Nanobody edits against CutA

The target is the divalent-cation tolerance protein CutA from a Planctomycetaceae bacterium.

Target sequence: MSNSPELVIAITTVDTAERAEELAAELIRRRLAACVQIDGPITSHYVWEGKAERSAEWRLSIKSTEARLEDLQRAAHDQHPYSLPQWIVIRPADASAAYAEWVEQAVRPDPGISP

Starting nanobody, numbered sequentially along the chain: QVQLVESGGGPVEAGGSLRLSCAASGRTDSIHYMAWFRQAPGKEREFLSVLKLSSGAISIADSVKGRFTMSRDPAKITVYLQMNGLKPEDTAVYYCAAITKLSRISRYDPEGYNDWGQGTQVTVSS

A model of the two together, with the target as the first chain:
Amino acid sequence: MSNSPELVIAITTVDTAERAEELAAELIRRRLAACVQIDGPITSHYVWEGKAERSAEWRLSIKSTEARLEDLQRAAHDQHPYSLPQWIVIRPADASAAYAEWVEQAVRPDPGISP
Amino acid sequence: QVQLVESGGGPVEAGGSLRLSCAASGRTDSIHYMAWFRQAPGKEREFLSVLKLSSGAISIADSVKGRFTMSRDPAKITVYLQMNGLKPEDTAVYYCAAITKLSRISRYDPEGYNDWGQGTQVTVSS
């Protein structure tokens, strides 16, 4: 069992609860995430093309590993409703060994299954 | 800067099939997504399908899943909408659209699309 903290947390937001649920379920099904936590609705404030915008969004907190990150990012962007989604990767300073091991096991690719 | 031209519409009997095509010209290297929408009289534009050009990923609306499929010509920026099992309620103007400027607007929302074709009429008789 490796003690290296390869755990990553990816953050994105989507425009509806239903799309948050669909994305979360797909990432779990493909073993690209061990856990996806959904918060929402949240209020987002930003400026877009000179116009102040305010919108409701649902935030996904995606627990995965460095080894899976490239495939995770590709899959999430392919399914994401926005053409320019938020995508931020957080690399924790530490995580409990048992939790990190569980995450690594949960995202290990299935033999004989393509992504 | 991008021109989109739909073709393949017309009258068809219920249960029949049509294949729409949309040819892109101009600054086609700026296209990130191409999509099909339709608009029936008195209704808002309805999302049908979208292709992400960089990955080939396709999404299709639940309302037409199993009857409509989207594809592309790998040699040129042309996308197709194959429509099978057509019903009178499929009667609408069908539009091709492109995203050439990325945004936080949903690709299922017409407001996220920068360039639109003129549309092609599909009329399904019972």

All structures here are computed, and every verdict of stronger, weaker or unchanged binding is a prediction, not a measurement.

1. The first candidate combines Lys52Glu in CDR2 with Ser103Ile in CDR3. Lys52 forms a salt bridge with target Asp78, while Ser103 rests against target Trp48 and hydrogen-bonds through its backbone to target Ser83 and Leu84. The result is a large predicted loss, and the starting design remains the parent sequence. No reliable bound structure emerges. Glu52 could repel target Asp78, and the branched Ile103 could crowd the backbone pairing, but their effects cannot be separated.

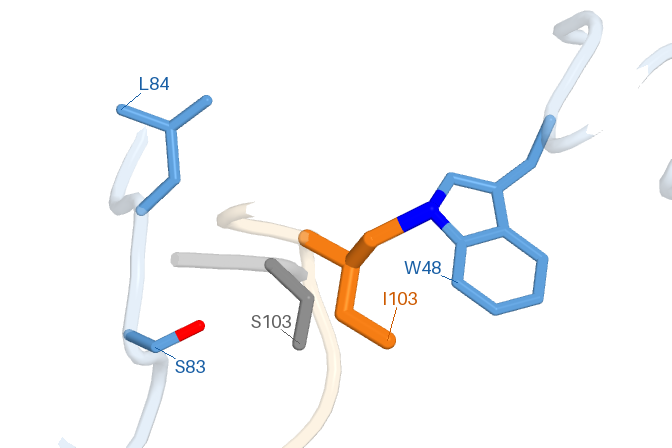
Ser103Ile beside target Trp48, Ser83 and Leu84, with the old side chain gray, the new one orange and target residues blue. These views use one predicted model apiece and draw its polar contacts as dashes; a bond that most other predictions lack is treated as absent in the text.

2. Arg104Tyr replaces a CDR3 residue that lies against target Tyr46 and pairs with target Glu57. A predicted loss follows, so the edit is dropped. Tyr104 touches target Tyr46 and Tyr82 but cannot make the salt bridge. The added aromatic contact apparently does not repay the missing charge pair.

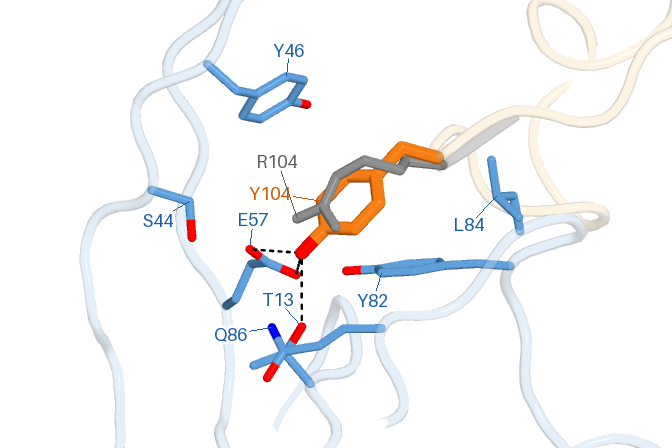
Arg104Tyr among target Tyr46, Glu57, Tyr82 and Leu84.

3. Ala57Tyr enlarges a CDR2 side chain that touches target Asp78. This gives a predicted gain, and the candidate becomes the parent sequence. Tyr57 keeps that contact and reaches target Gln79, probably covering helix surface that a methyl group leaves exposed.

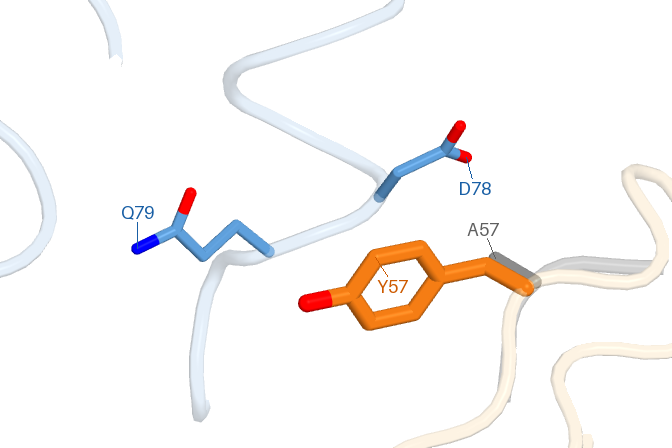
Ala57Tyr next to target Asp78 and Gln79.

4. Lys101Pro and Arg107His both fall in CDR3. In the current parent, Lys101 only grazes target Ser83. Arg107 hydrogen-bonds to the backbone of target Asp78 and His80, and both leans on target Pro81 and pairs with its backbone. The pair brings a predicted loss and is set aside. Pro101 has no lasting target contact, and His107 holds only target Pro81. Binder Ser106 gains a hydrogen bond to target Asp15, while binder Ser103 loses contact with target Trp48. Either the shorter reach of histidine or a loop reshaped by proline could be responsible.

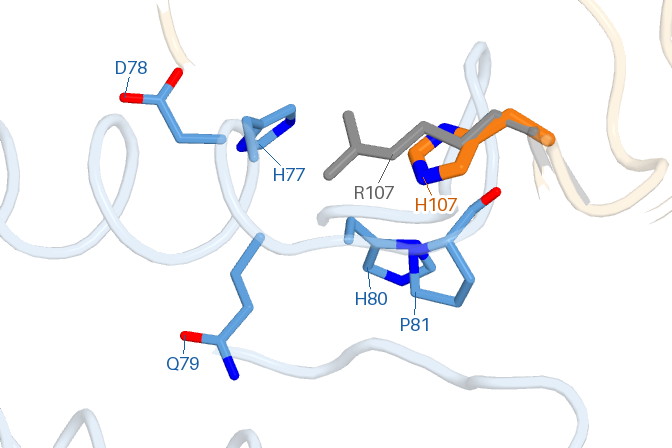
Arg107His along the target stretch from His77 to Pro81.

5. Next come Tyr33Phe in CDR1 and Ser103Asn in CDR3. Tyr33 touches target Ser83, and Ser103 meets target Trp48 and bonds to Ser83 and Leu84 through its backbone. Together they yield a predicted gain, and both enter the parent sequence. The new residues keep the old contacts, while binder Arg104 adds contact with target Tyr82 and a hydrogen bond to the backbone of target Leu84. The loop may be seated better, though neither edit can be credited alone.

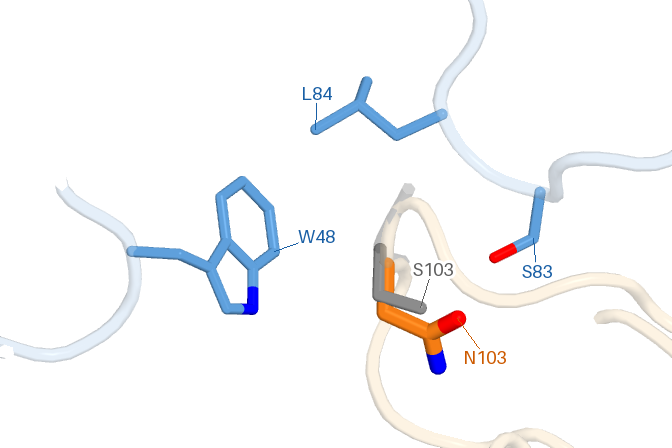
Ser103Asn with target Trp48, Ser83 and Leu84.

6. This candidate carries Arg104His and Tyr108Leu in CDR3. Arg104 now lies against target Trp48 and Tyr82, bridges to Glu57 and bonds to the Leu84 backbone. Tyr108 covers target Arg19 and Pro81. The predicted loss is large, and the parent stands. His104 keeps the aromatic contacts and backbone bond and touches target Leu84, but the salt bridge is gone. Leu108 merely brushes target Arg19. Losing the charge pair and the broad ring may both contribute.

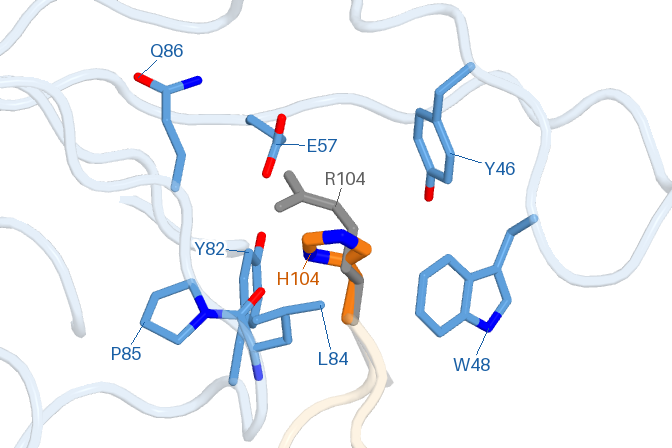
Arg104His near target Trp48, Glu57, Tyr82 and Leu84.

7. Ser55Asp and Tyr108Asp put acids in CDR2 and CDR3. Ser55 hydrogen-bonds to target Asp78, and Tyr108 sits against target Arg19 and Pro81. The outcome is a predicted loss, so neither is kept. Asp55 brings a negative charge close to target Asp78, while Asp108 forms a salt bridge with target Arg19 but gives up Pro81. Binder Arg107 gains contact with target Tyr82, yet binder Arg104 and Arg107 lose their bonds to the backbone of target Leu84 and His77, respectively. Repulsion and lost packing plausibly outweigh the new bridge.

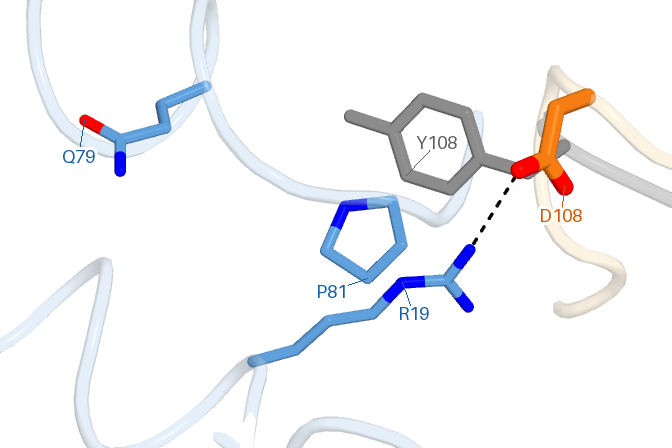
Tyr108Asp facing target Arg19, Gln79 and Pro81.

8. Ser106Thr adds a methyl group to a CDR3 residue that hydrogen-bonds to target Arg19. Predicted binding is essentially unchanged, and the parent keeps serine. Thr106 trades the bond for contact with target Asp15, Pro81 and Tyr82. Meanwhile binder Arg104 lets go of target Tyr82 and the Leu84 backbone, and binder Arg107 no longer rests on target Pro81. These exchanges seem to cancel.

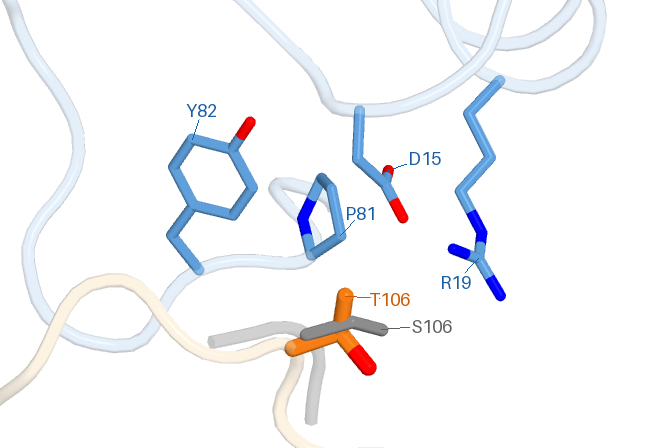
Ser106Thr amid target Asp15, Arg19, Pro81 and Tyr82.

9. Asn103Asp turns an amide into an acid at the CDR3 residue that touches target Trp48 and pairs with the backbone of target Ser83 and Leu84. A large predicted loss results, and Asn103 stays. Asp103 retains those contacts and even hydrogen-bonds to target Trp48. Binder Arg104, however, shifts from target Trp48 to Tyr46 and loses its bond to the Leu84 backbone. Since the shapes are so similar, a likely cause is the cost of partly burying a negative charge.

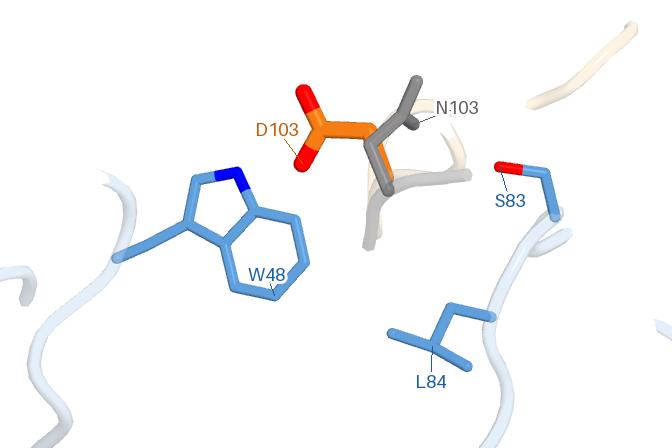
Asn103Asp beside target Trp48, Ser83 and Leu84.

10. Tyr57Phe is paired with Arg104Gly. Tyr57 lies over target Asp78 and Gln79, and Arg104 engages target Trp48, Glu57, Tyr82 and Leu84. The candidate shows a large predicted loss and is discarded. Phe57 keeps the same contacts, whereas Gly104 only skims target Trp48, Tyr82 and Leu84, and binder Ser106 loses its bond to target Arg19. Removal of the arginine is the likelier cause, consistent with candidate 2, but a role for the missing hydroxyl is not excluded.

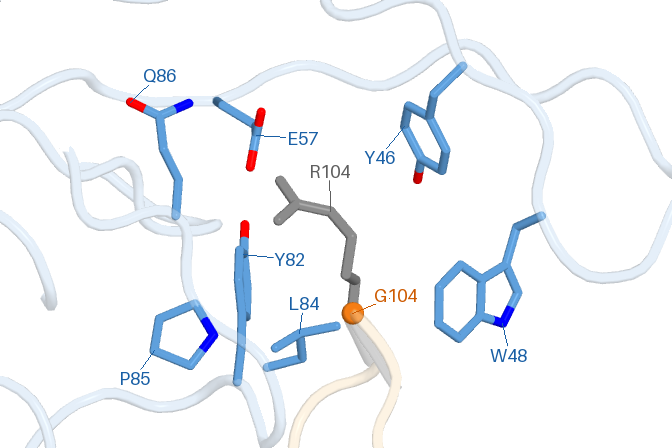
Arg104Gly with target Trp48, Glu57, Tyr82 and Leu84.

11. Phe33Ser removes the CDR1 ring that touches target Ser83. This comes out as a predicted loss, leaving the parent as it is. Ser33 makes no persistent target contact. Binder Ser106 also loses its bond to target Arg19, and binder Arg107 its bond to the backbone of target His77. These distant effects suggest that bulk at position 33 helps support CDR3.

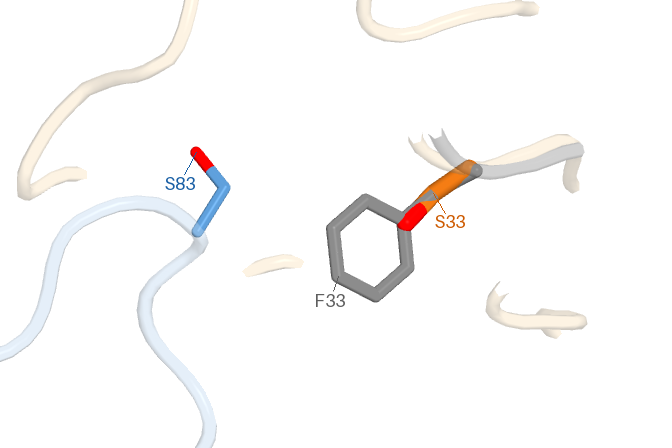
Phe33Ser near target Ser83.

12. Tyr57Ala and Asn103Ser restore two starting residues. Tyr57 touches target Asp78 and Gln79, while Asn103 meets target Trp48, Ser83 and Leu84. With a predicted loss, the reversions are not adopted. Ala57 no longer reaches target Gln79. Ser103 keeps the same contacts, but binder Arg104 moves from target Trp48 to Tyr46 and drops its Leu84 bond, and binder Ser106 releases target Arg19. Candidate 3 suggests that the alanine alone could explain the result, so the value of Asn103 remains uncertain.

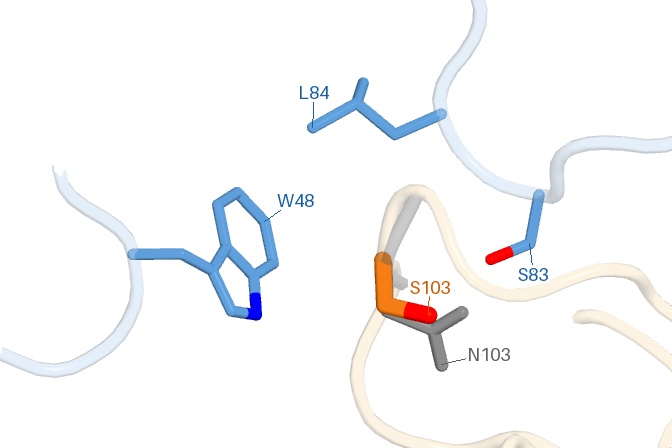
Asn103Ser against target Trp48, Ser83 and Leu84.

13. Ser106Glu places a longer, acidic side chain where the CDR3 serine bonds to target Arg19. It produces a large predicted loss and is not carried forward. Glu106 presses against target Asp15 instead of pairing with Arg19. Binder Arg104 loses its bond to the target Leu84 backbone, and binder Tyr108 loses contact with target Pro81. Because neutral threonine is tolerated beside Asp15, charge repulsion is the probable cause, perhaps worsened by length.

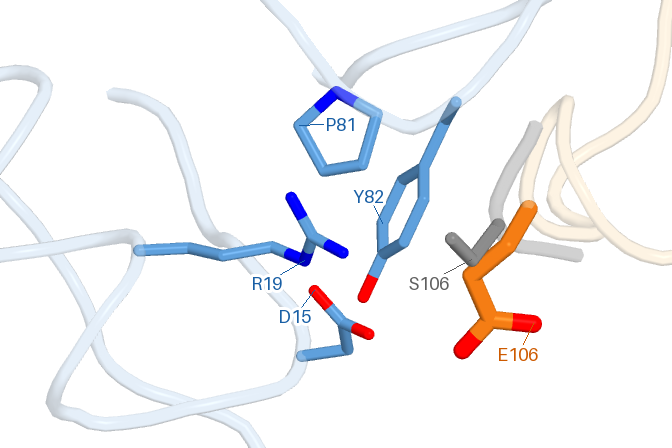
Ser106Glu among target Asp15, Arg19, Pro81 and Tyr82.

14. Phe33Leu swaps the CDR1 ring next to target Ser83 for an aliphatic side chain. Here there is a predicted gain, and this candidate becomes the parent sequence. Leu33 makes only faint contact with target Ser83, so the contacts do not explain the improvement. Leucine may supply the hydrophobic support that serine lacks while fitting beside CDR3 more easily than a ring.

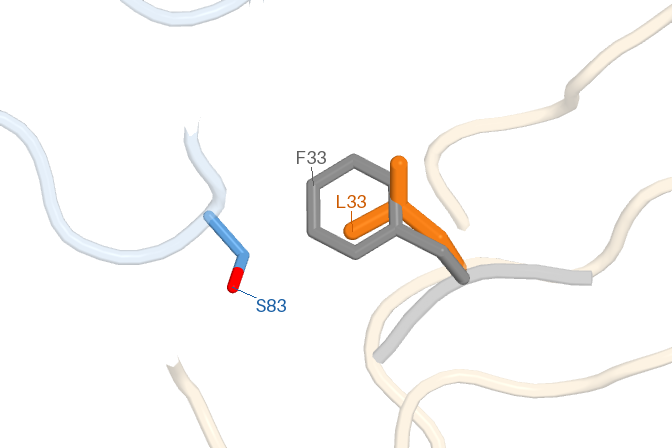
Phe33Leu next to target Ser83.

15. Leu53Met in CDR2 accompanies Arg107Ile in CDR3. Leu53 has no regular target contact, while Arg107 bonds to the backbone of target Asp78, His80 and Pro81 and leans on Pro81. No clear predicted gain or loss appears, and the parent is retained. Met53 also stays clear of the target. Ile107 keeps the Pro81 backbone pairing and lies against target Pro81, Tyr82 and Ser83. Binder Lys52 gives up its salt bridge with target Asp78, but still touches it and takes over the backbone bonds to Asp78 and His80. That handover and the added packing may compensate for the arginine.

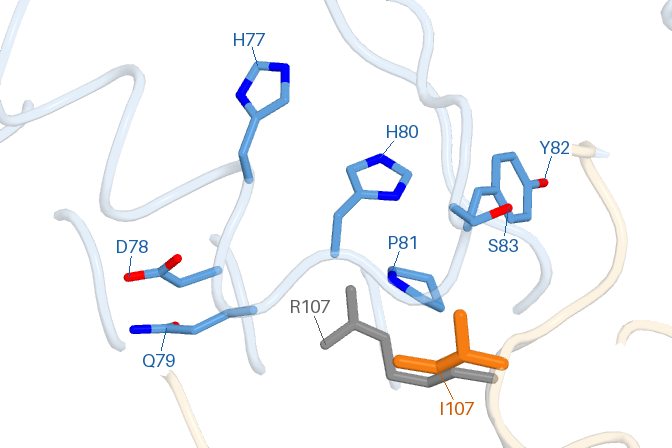
Arg107Ile along the target stretch from His77 to Ser83.

The best design is candidate 14, which differs from the start by Tyr33Leu, Ala57Tyr and Ser103Asn. It shows a large predicted gain over the start, with a confidently modelled interface.

Final sequence: QVQLVESGGGPVEAGGSLRLSCAASGRTDSIHLMAWFRQAPGKEREFLSVLKLSSGYISIADSVKGRFTMSRDPAKITVYLQMNGLKPEDTAVYYCAAITKLNRISRYDPEGYNDWGQGTQVTVSS

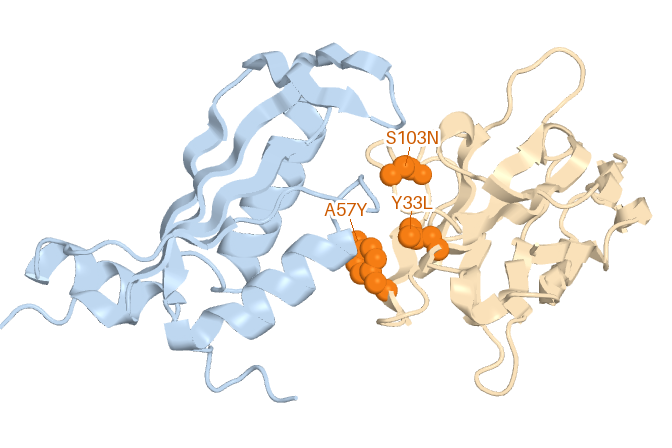
The whole final complex, with the target pale blue, the binder pale orange and the side chains that differ from the start as orange spheres.

The predictions favor a binder whose CDR3 follows the target loop from His80 to Leu84, with backbone hydrogen bonds at binder positions 103 and 107. Position 103 suits a small, neutral polar residue such as asparagine. Position 104 favors arginine, which reaches target Glu57 while lying against Tyr82 and Leu84, and every replacement tried comes with a predicted loss. Position 107 looks more flexible, since arginine and isoleucine both appear in comparable designs. The best design also keeps binder Ile99 and Leu102 against target Ser83, Lys101 paired with target Glu49, and Tyr108 over target Arg19 and Pro81, though none of these is tested alone.

Around the target helix, the predictions favor tyrosine at binder position 57 to cover Asp78 and Gln79, with binder Lys52 and Ser55 retained as partners for Asp78. Position 33 prefers a medium-sized hydrophobic residue, and position 106 a small, neutral one. The things to avoid are a tiny polar residue at 33, loss of the salt bridge at 104, and added negative charge. Acids give large predicted losses on their own at 103 and 106, and appear only in losing combinations at 52, 55 and 108.